# Reading substitutions in a nanobody against a response regulator

The target is a response regulator from Hyphomicrobiales.

Target sequence: MSADPSGSSTNVLVVEDEMVLRMRAVDIVEDAGFTAVEAVNADEALSILESRSDISLLLSDIQMPGSMDGLKLAHAVHDRWPSIKIILVSGQVKYPIRTSQPIAASSASRLR

Starting nanobody (VHH), numbered sequentially along the chain: EVQLVESGGGLVQAGGSLRLSCAASGSIESILASGWYRQAPGKQRVVVASIISTGNAYYSNSVKGRFTISRDNAKNTVYLQMNSLKPEDTAVYYCWLVDGSLDRYWGQGTQVTVSS

The predicted pose of the binder on its target:
């Protein structure tokens, strides 16, 4: 008899600082049938990986503020936990953030 | 936009096999994850199988050992090989896909009916 972790679930560490994108990534992981573990930055992600041994996949945003961005985190995780597979994503909030380009052009156009 | 086109559903006798295909068309940057849900009459939609870009796959317990999910990245197509089909596998099967920007897409579904 063996306790086969691959037979039960894949645990995915989701690293994303922006709450809406983090919730979306968690939903995607869970909808795929895997278990999501959340981190809001690289420091929390590393702390989680140091405290448990059942994470098999890292899903991290490329752009994160703080001590370490997603590329640096991926490098650190690869060095310290080489068996963990790493996916980097570049999600965007799809809400209308219309403060930079489209709103300026849009105000001029709306009067047509 | 990305469109998902499912094919391969139909009527089959118990013990038989079907292969579902889901082709993604349109402008897609990359595929992070893809898979299949199914919804039987009067039931909630449930996960059947999924595959992540690293190759990790998930199978629900009811299909494990009978179904195989695979991807052809060159064709942006995901397949579900369904063997040893049972009447309990009767459902509408929906393809889904998530791209590298975390945008999600669903197909319209294809009916699979397994007669005893």
């Amino acid at each position: 008899m063996s306790a086969d972790p691959s037979g039960s679930s894949t645990n995915v560490l989701v690293v994303e600082d922006e709450m809406v994108l983090r919730m979306r990534a968690v939903d995607i992981v869970e909808d795929a049938g895997f278990t999501a573990v959340e981190a809001v930055n690289a420091d929390e992600a590393l702390s989680i990986l140091e405290s448990r041994s059942d994470i098999s996949l890292l899903l991290s945003d490329i752009q994160m503020p703080g001590s370490m961005d997603g590329l640096k985190l991926a490098h650190a995780v690869h060095d310290r936990w080489p068996s963990i597979k790493i996916i980097l994503v570049s999600g965007q909030v799809k809400y209308p953030i219309r403060t930079s380009q489209p709103i300026a052009a849009s105000s001029a156009s709306r009067l047509r | 936009e990305v469109q998902l086109v499912e094919s391969g559903g139909g009527l089959v006798q118990a013990g038989g096999s079907l292969r579902l295909s889901c082709a993604a068309s349109g402008s897609i940057e990359s595929i992070l994850a893809s898979g299949w849900y199914r919804q039987a009459p009067g039931k909630q939609r449930v996960v059947v199988a999924s595959i992540i870009s690293t190759g990790n796959a998930y199978y629900s317990n009811s299909v494990k050992g009978r179904f195989t999910i695979s991807r052809d990245n060159a064709k942006n197509t995901v397949y579900l090989q369904m063997n040893s089909l049972k009447p309990e596998d009767t459902a509408v099967y929906y393809c889904w896909l998530v791209d590298g920007s975390l945008d999600r897409y669903w197909g319209q579904g294809t009916q699979v009916t397994v007669s005893s």

All structures and outcomes here are computational predictions, and none comes from an experimental measurement.

## I52R + L102I

What happens when the binder's Ile52 becomes arginine and Leu102 becomes isoleucine?

The candidate is far inferior by the score to the starting design, which remains the baseline. Originally, Ile52 rests against target Phe34 and Leu57, and Leu102 against target Arg24, Ile28 and Gly91. The candidate has no reliable pose. A charge in a nonpolar patch is a plausible cause, but the two substitutions cannot be separated.

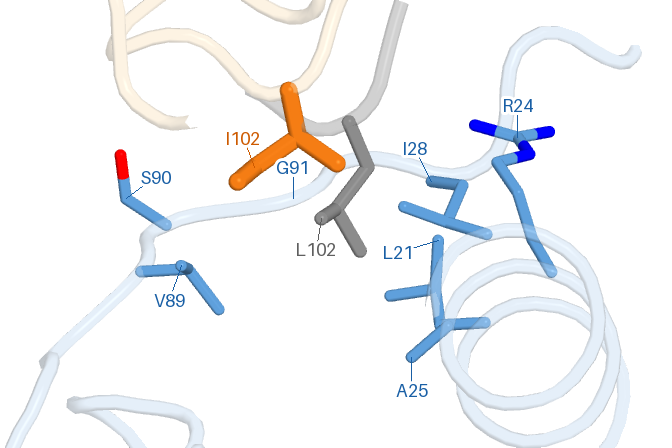
L102I overlaid on the baseline pose near target Arg24, Ile28 and Gly91, with the old side chain gray, the new one orange and target residues blue. Here and below, any dashes link polar atoms that lie close in one sampled model; only those that persist from model to model count as bonds in the text.

## Y58L + S101L

How does the binder fare with leucine replacing both Tyr58 and Ser101?

It suffers a large predicted loss. Tyr58 covers target Gly33 and Phe34 in the baseline, while Ser101 only grazes the target. The new complex cannot be modelled with confidence, perhaps because leucine lacks tyrosine's flat face.

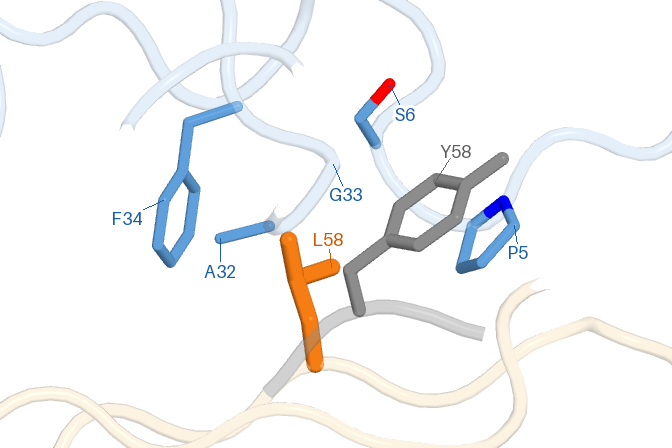
Y58L beside target Ala32, Gly33 and Phe34.

## L32M + T54D

What follows from changing the binder's Leu32 to methionine and Thr54 to aspartate?

The pair is predicted to be harmful. Met32 keeps target Leu59 and Ile87 but loses Val89, and Asp54 keeps target Leu57 and Lys85 but loses Ile87. The pose shifts, and binder Leu102 leaves target Arg24. Aspartate forms no salt bridge with the lysine, so apparently nothing offsets the thinner packing.

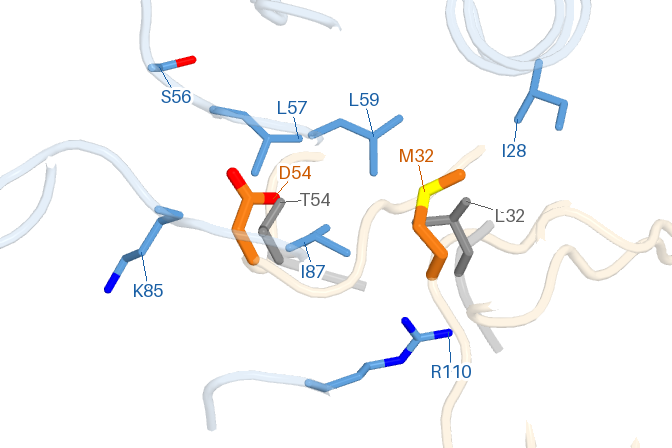
L32M + T54D among target Leu57, Leu59, Lys85 and Ile87.

## S50V

What does valine do in place of the binder's Ser50?

It brings a large predicted loss. Serine sits against target Ala32 and hydrogen-bonds to its backbone, whereas valine yields no dependable pose. Valine removes the hydroxyl and adds bulk, so the site probably needs the bond, the small size or both.

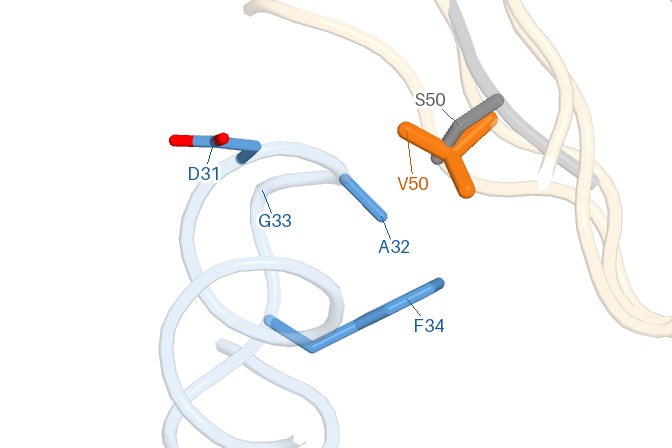
S50V laid onto the baseline pose near target Asp31, Ala32 and Gly33.

## L102W

How does tryptophan compare with leucine at binder position 102, in CDR3?

Tryptophan is inferior by the score. It retains target Ile28 but trades Arg24 and Gly91 for Ala25, Leu59 and Val89 as the binder moves. The larger ring finds nonpolar partners, though possibly at the expense of the overall fit.

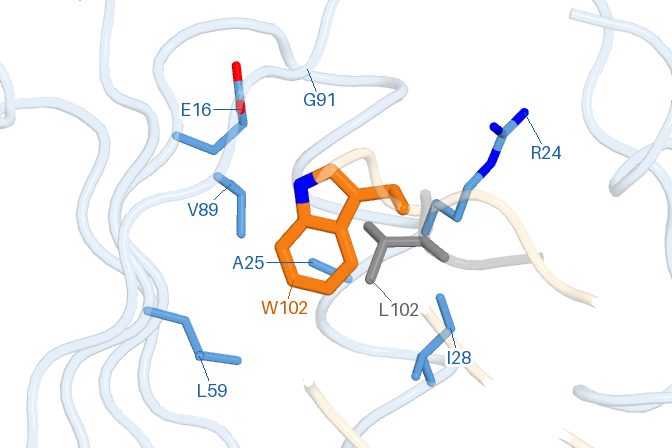
L102W among target Arg24, Ala25, Ile28, Leu59 and Val89.

## Y58H

What changes when histidine replaces the binder's Tyr58?

The substitution is predicted to be harmless but no improvement, so the baseline stays. His58 lies against target Ala32 and Gly33, leaving target Phe34 to binder Asn56. New hydrogen bonds link Asn56 to target Thr10 and the backbone of binder Thr54 to target Lys85. Another flat ring seems acceptable here, perhaps because its neighbours compensate.

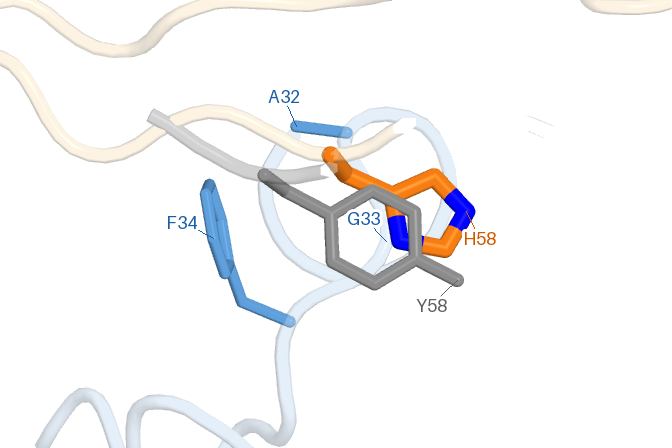
Y58H next to target Ala32, Gly33 and Phe34.

## Y58T + L102N

What comes of putting threonine at binder position 58 and asparagine at 102?

This pairing is predicted to be very harmful, and no trustworthy pose emerges. It removes the ring over target Gly33 and Phe34 and the leucine against target Ile28. Small polar groups are probably poor replacements for that packing, though either substitution could dominate.

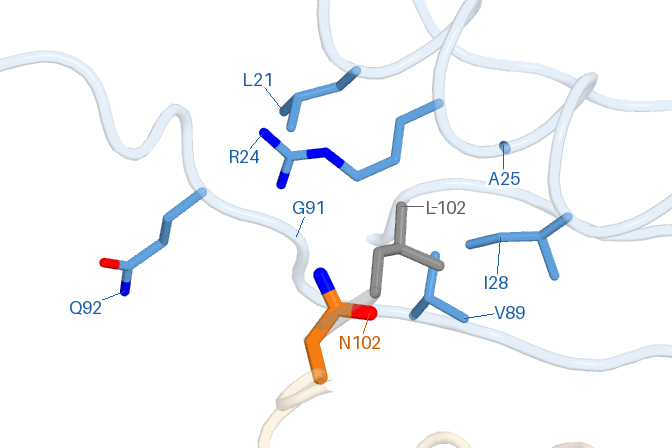
L102N superimposed on the baseline pose near target Arg24, Ile28 and Gly91.

## L32G + W96F

How does the binder respond when Leu32 becomes glycine and Trp96 becomes phenylalanine?

By the score, it is far inferior. Baseline Leu32 reaches target Leu59, Ile87 and Val89, while Trp96 meets target Ala32. Both substitutions strip away nonpolar surface, which may explain why the candidate cannot be placed reliably.

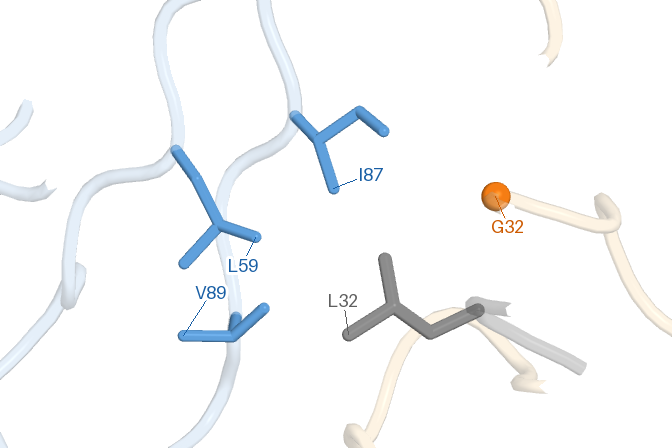
L32G facing target Leu59, Ile87 and Val89.

## S50H + Y58L

What is the effect of histidine at binder position 50 together with leucine at 58?

A large predicted loss results, and the binding arrangement is uncertain. The original residues cover the target stretch from Ala32 to Phe34. Histidine may crowd the space serine fits, but Y58L also appears in an earlier losing pair and could contribute.

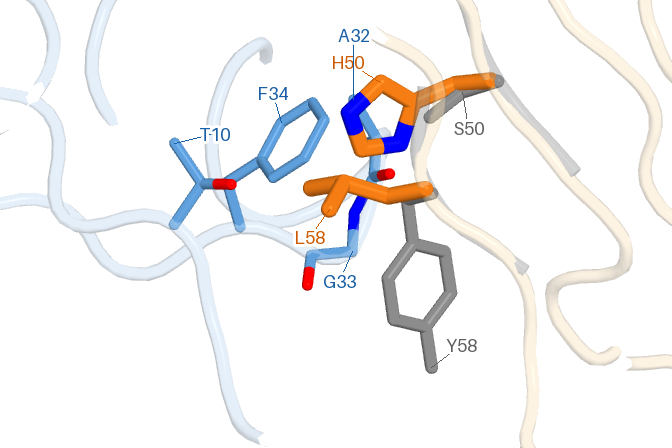
S50H + Y58L laid onto the baseline pose by target Ala32, Gly33 and Phe34.

## S101G + R104F

Where does the candidate stand with glycine for binder Ser101 and phenylalanine for Arg104?

It is far inferior by the score and lacks a convincing pose. Ser101 has little contact to lose, but Arg104 leans on target Ile28 and forms a salt bridge with target Asp31. Phenylalanine cannot pair with that charge, making it the likelier culprit.

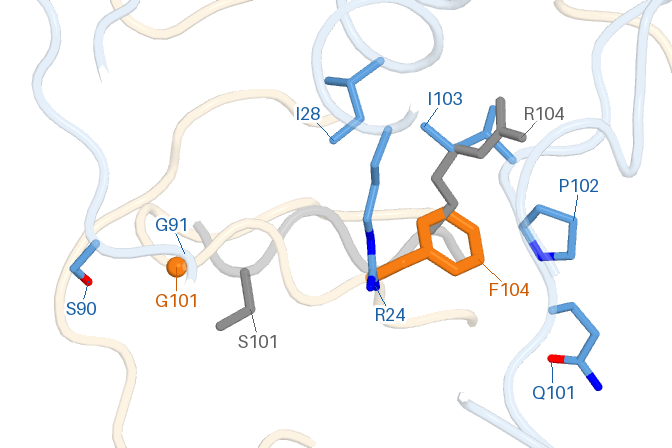
S101G + R104F with target Arg24, Ile28, Ser90 and Gly91.

## I52Y

What happens if the binder's Ile52 alone becomes tyrosine?

The substitution is predicted to be strongly harmful. Isoleucine nestles against target Phe34 and Leu57, while tyrosine gives no credible pose. One reading is that a long ring tipped with a polar hydroxyl fits poorly in this greasy patch.

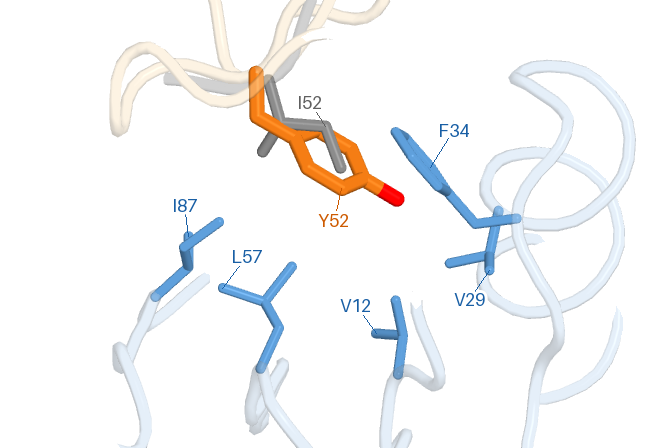
I52Y overlaid on the baseline pose near target Phe34, Leu57 and Ile87.

## A57T + G100R

How does the binder fare with threonine for Ala57 and arginine for Gly100?

This is a predicted gain, and both substitutions enter the baseline. Position 57 still only brushes target Phe34, and Arg100 keeps glycine's backbone-to-backbone hydrogen bond with target Ser90. The pose shifts: the backbone of binder Thr54 bonds to target Lys85, and binder Leu102 leaves target Arg24. The contacts do not reveal which substitution helps.

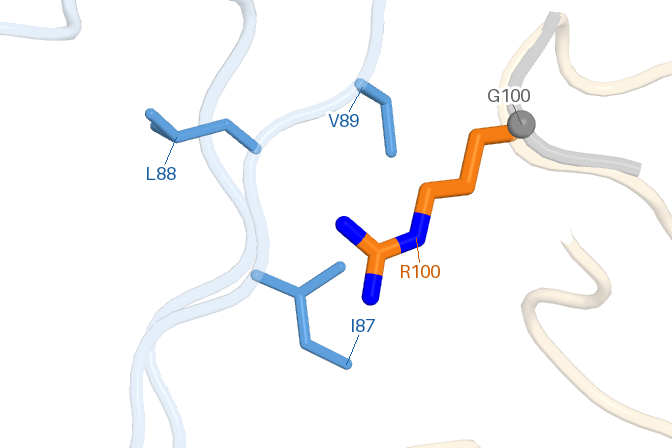
G100R near target Ile87, Leu88 and Val89.

## S50F + T54M

What do phenylalanine at binder position 50 and methionine at 54 do to this baseline?

They produce a large predicted loss, with no reliable complex. Ser50 bonds to target Ala32 in the baseline, and Thr54 touches target Leu57, Lys85 and Ile87. Both small hydroxyl-bearing residues give way to bulkier ones, and S50V suggests that losing the serine could be enough.

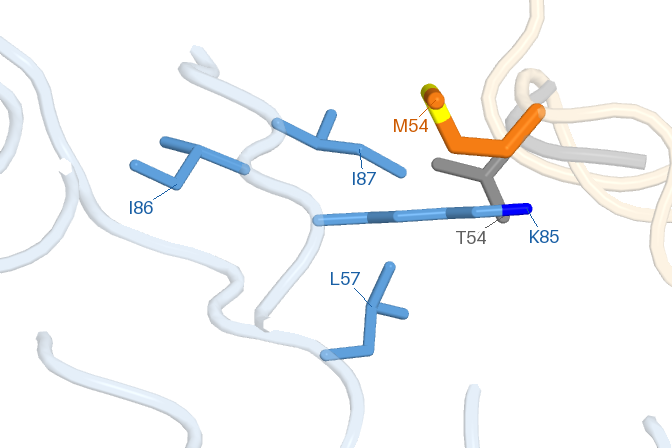
T54M superimposed on the baseline pose beside target Leu57, Lys85 and Ile87.

## S34M + R100L

What results when the binder's Ser34 becomes methionine and Arg100 becomes leucine?

The candidate is superior by the score and becomes the baseline. Neither residue at position 34 touches the target steadily, and Leu100 preserves the backbone bond to target Ser90. In the shifted pose, the binder's framework Tyr37 meets target Asp31 and hydrogen-bonds to its backbone. The benefit may therefore be indirect, and neither substitution can claim it alone.

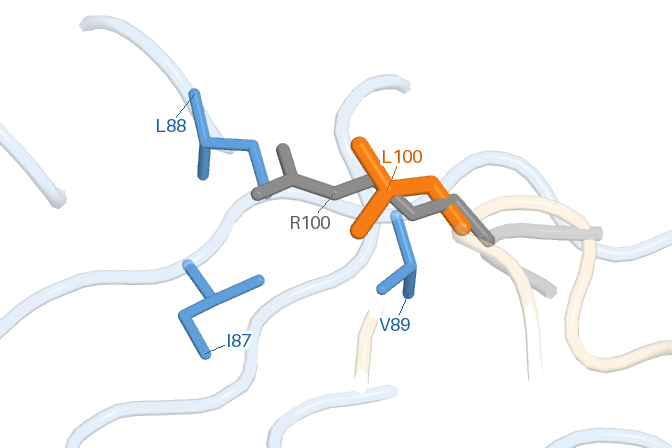
R100L alongside target Ile87, Leu88 and Val89.

## N56I

How does isoleucine compare with asparagine at binder position 56, in CDR2?

Isoleucine is predicted to be helpful and is carried forward. Asparagine merely skims target Thr10, Phe34 and Lys85, whereas isoleucine settles against Phe34 and Lys85. Its branched hydrocarbon probably suits the aromatic ring and the nonpolar stem of the lysine.

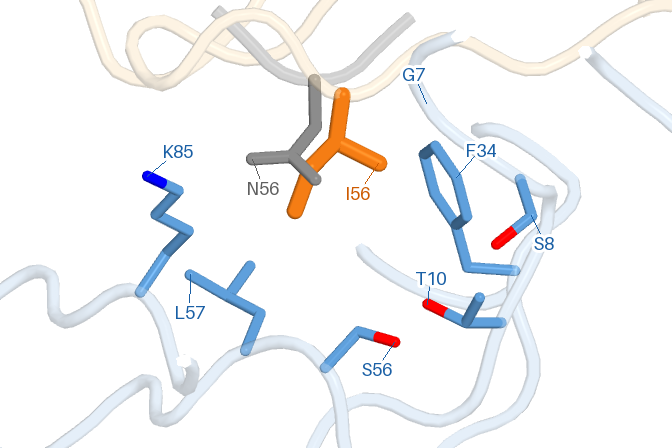
N56I among target Thr10, Phe34 and Lys85.

## I56V + R104L

What follows when the binder's Ile56 becomes valine and Arg104 becomes leucine?

The predicted loss is large. As the pose shifts, Val56 keeps target Phe34 but exchanges Lys85 for Thr10. Leu104 loses both target Ile28 and the salt bridge to Asp31, only grazing target Ile103. This second losing pair without Arg104 suggests that the charge matters, without isolating it.

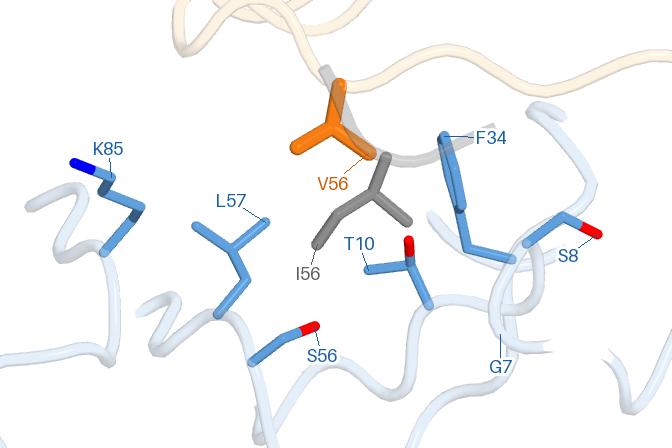
I56V near target Thr10, Phe34 and Lys85.

## I56T + L100S

What is the effect of threonine at binder position 56 with serine at 100?

The combination is far inferior by the score. Thr56 touches target Phe34 but no longer Lys85, and binder Arg104 slips off target Ile28. Ser100 retains the backbone bond to target Ser90, so lost nonpolar packing is a more plausible explanation than lost hydrogen bonding.

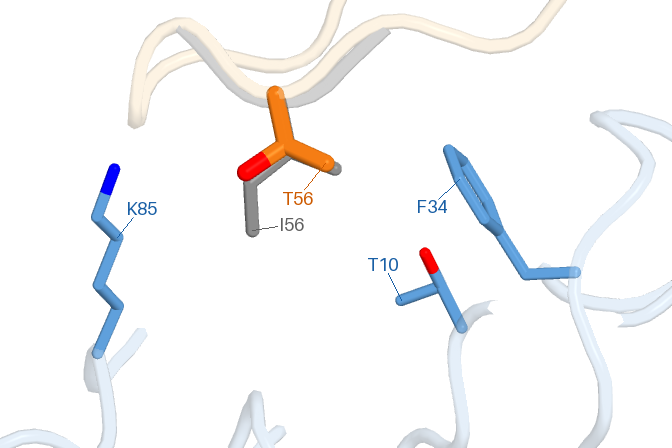
I56T by target Thr10, Phe34 and Lys85, with the old binder laid onto the new pose.

## L32I + I52F

How does the binder respond to isoleucine for Leu32 and phenylalanine for Ile52?

The score is about level, and the baseline is unchanged. Ile32 keeps target Ile87 and swaps Leu59 for Val89. Phe52 holds target Phe34 and Leu57 and adds Ile87, while binder Ile56 gains target Leu57. A ring can fit in this setting, hinting that the hydroxyl is tyrosine's problem at position 52.

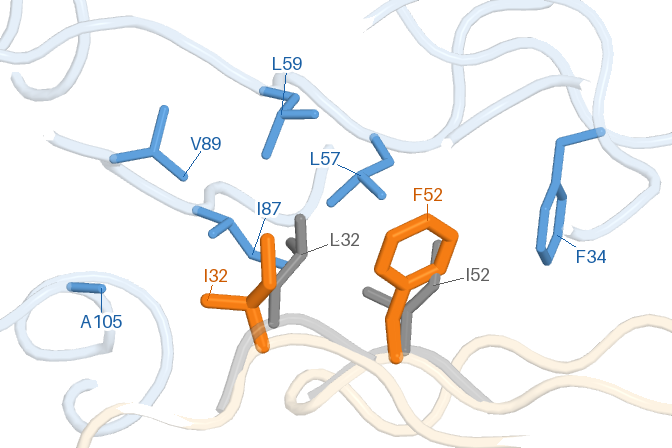
L32I + I52F near target Phe34, Leu57, Leu59, Ile87 and Val89, with the old binder laid onto the new pose.

## T54Q

What does glutamine do in place of the binder's Thr54?

It is predicted to be harmful, so threonine stays. Gln54 keeps target Lys85 and Ile87 and adds a hydrogen bond to the backbone of target Ile86, while binder Ile56 gains target Leu57. These contacts do not explain the loss, though immobilizing a longer, flexible side chain may carry a cost.

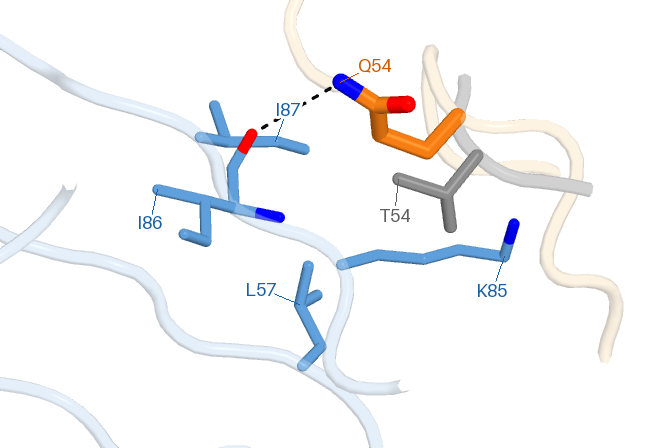
T54Q beside target Leu57, Lys85, Ile86 and Ile87.

## S34M + N56I + A57T + G100L

The best design carries these four substitutions and is far superior to the start by the score, with a confidently modelled interface.

Final sequence: EVQLVESGGGLVQAGGSLRLSCAASGSIESILAMGWYRQAPGKQRVVVASIISTGITYYSNSVKGRFTISRDNAKNTVYLQMNSLKPEDTAVYYCWLVDLSLDRYWGQGTQVTVSS

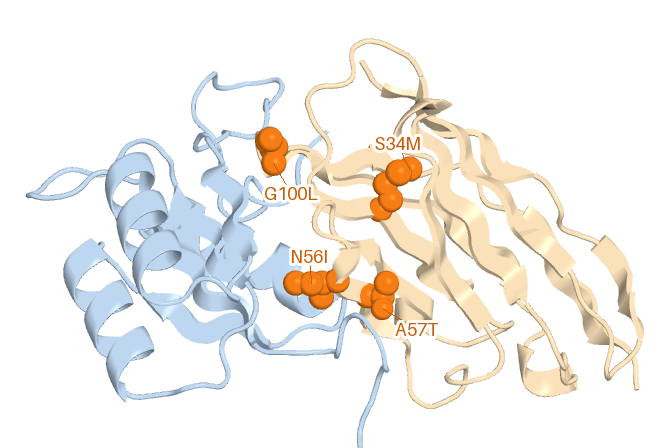
The whole final complex, with the target pale blue, the binder pale orange and side chains that differ from the start as orange spheres.

## What this target wants from a binder

The predictions favor nonpolar binder side chains at 32, 52 and 56, covering target Phe34, Leu57, Leu59, Lys85 and Ile87. Ile56 is the only improvement isolated by a single substitution. On the target's helix, binder Val98 and Leu102 meet Ile28, while binder Val47 and Trp96 meet Ala32. A flat ring at binder position 58, tyrosine or histidine, suits target Gly33.

Around this packing, the favored design keeps polar anchors. Binder Ser50 and Tyr37 bond to the target backbone at Ala32 and Asp31, and binder Asp103 and Arg104 pair with target Lys94 and Asp31, respectively. Binder position 100 bonds to target Ser90 through its backbone with every side chain tried, and leucine there is favored together with binder Met34.

The predictions argue against enlarging the binder's Ser50, lengthening Thr54, or placing tyrosine at 52 or tryptophan at 102. Paired substitutions also caution against removing Arg104, losing the ring at 58, shrinking Leu32 to glycine, or putting polar groups at 52, 56 or 102.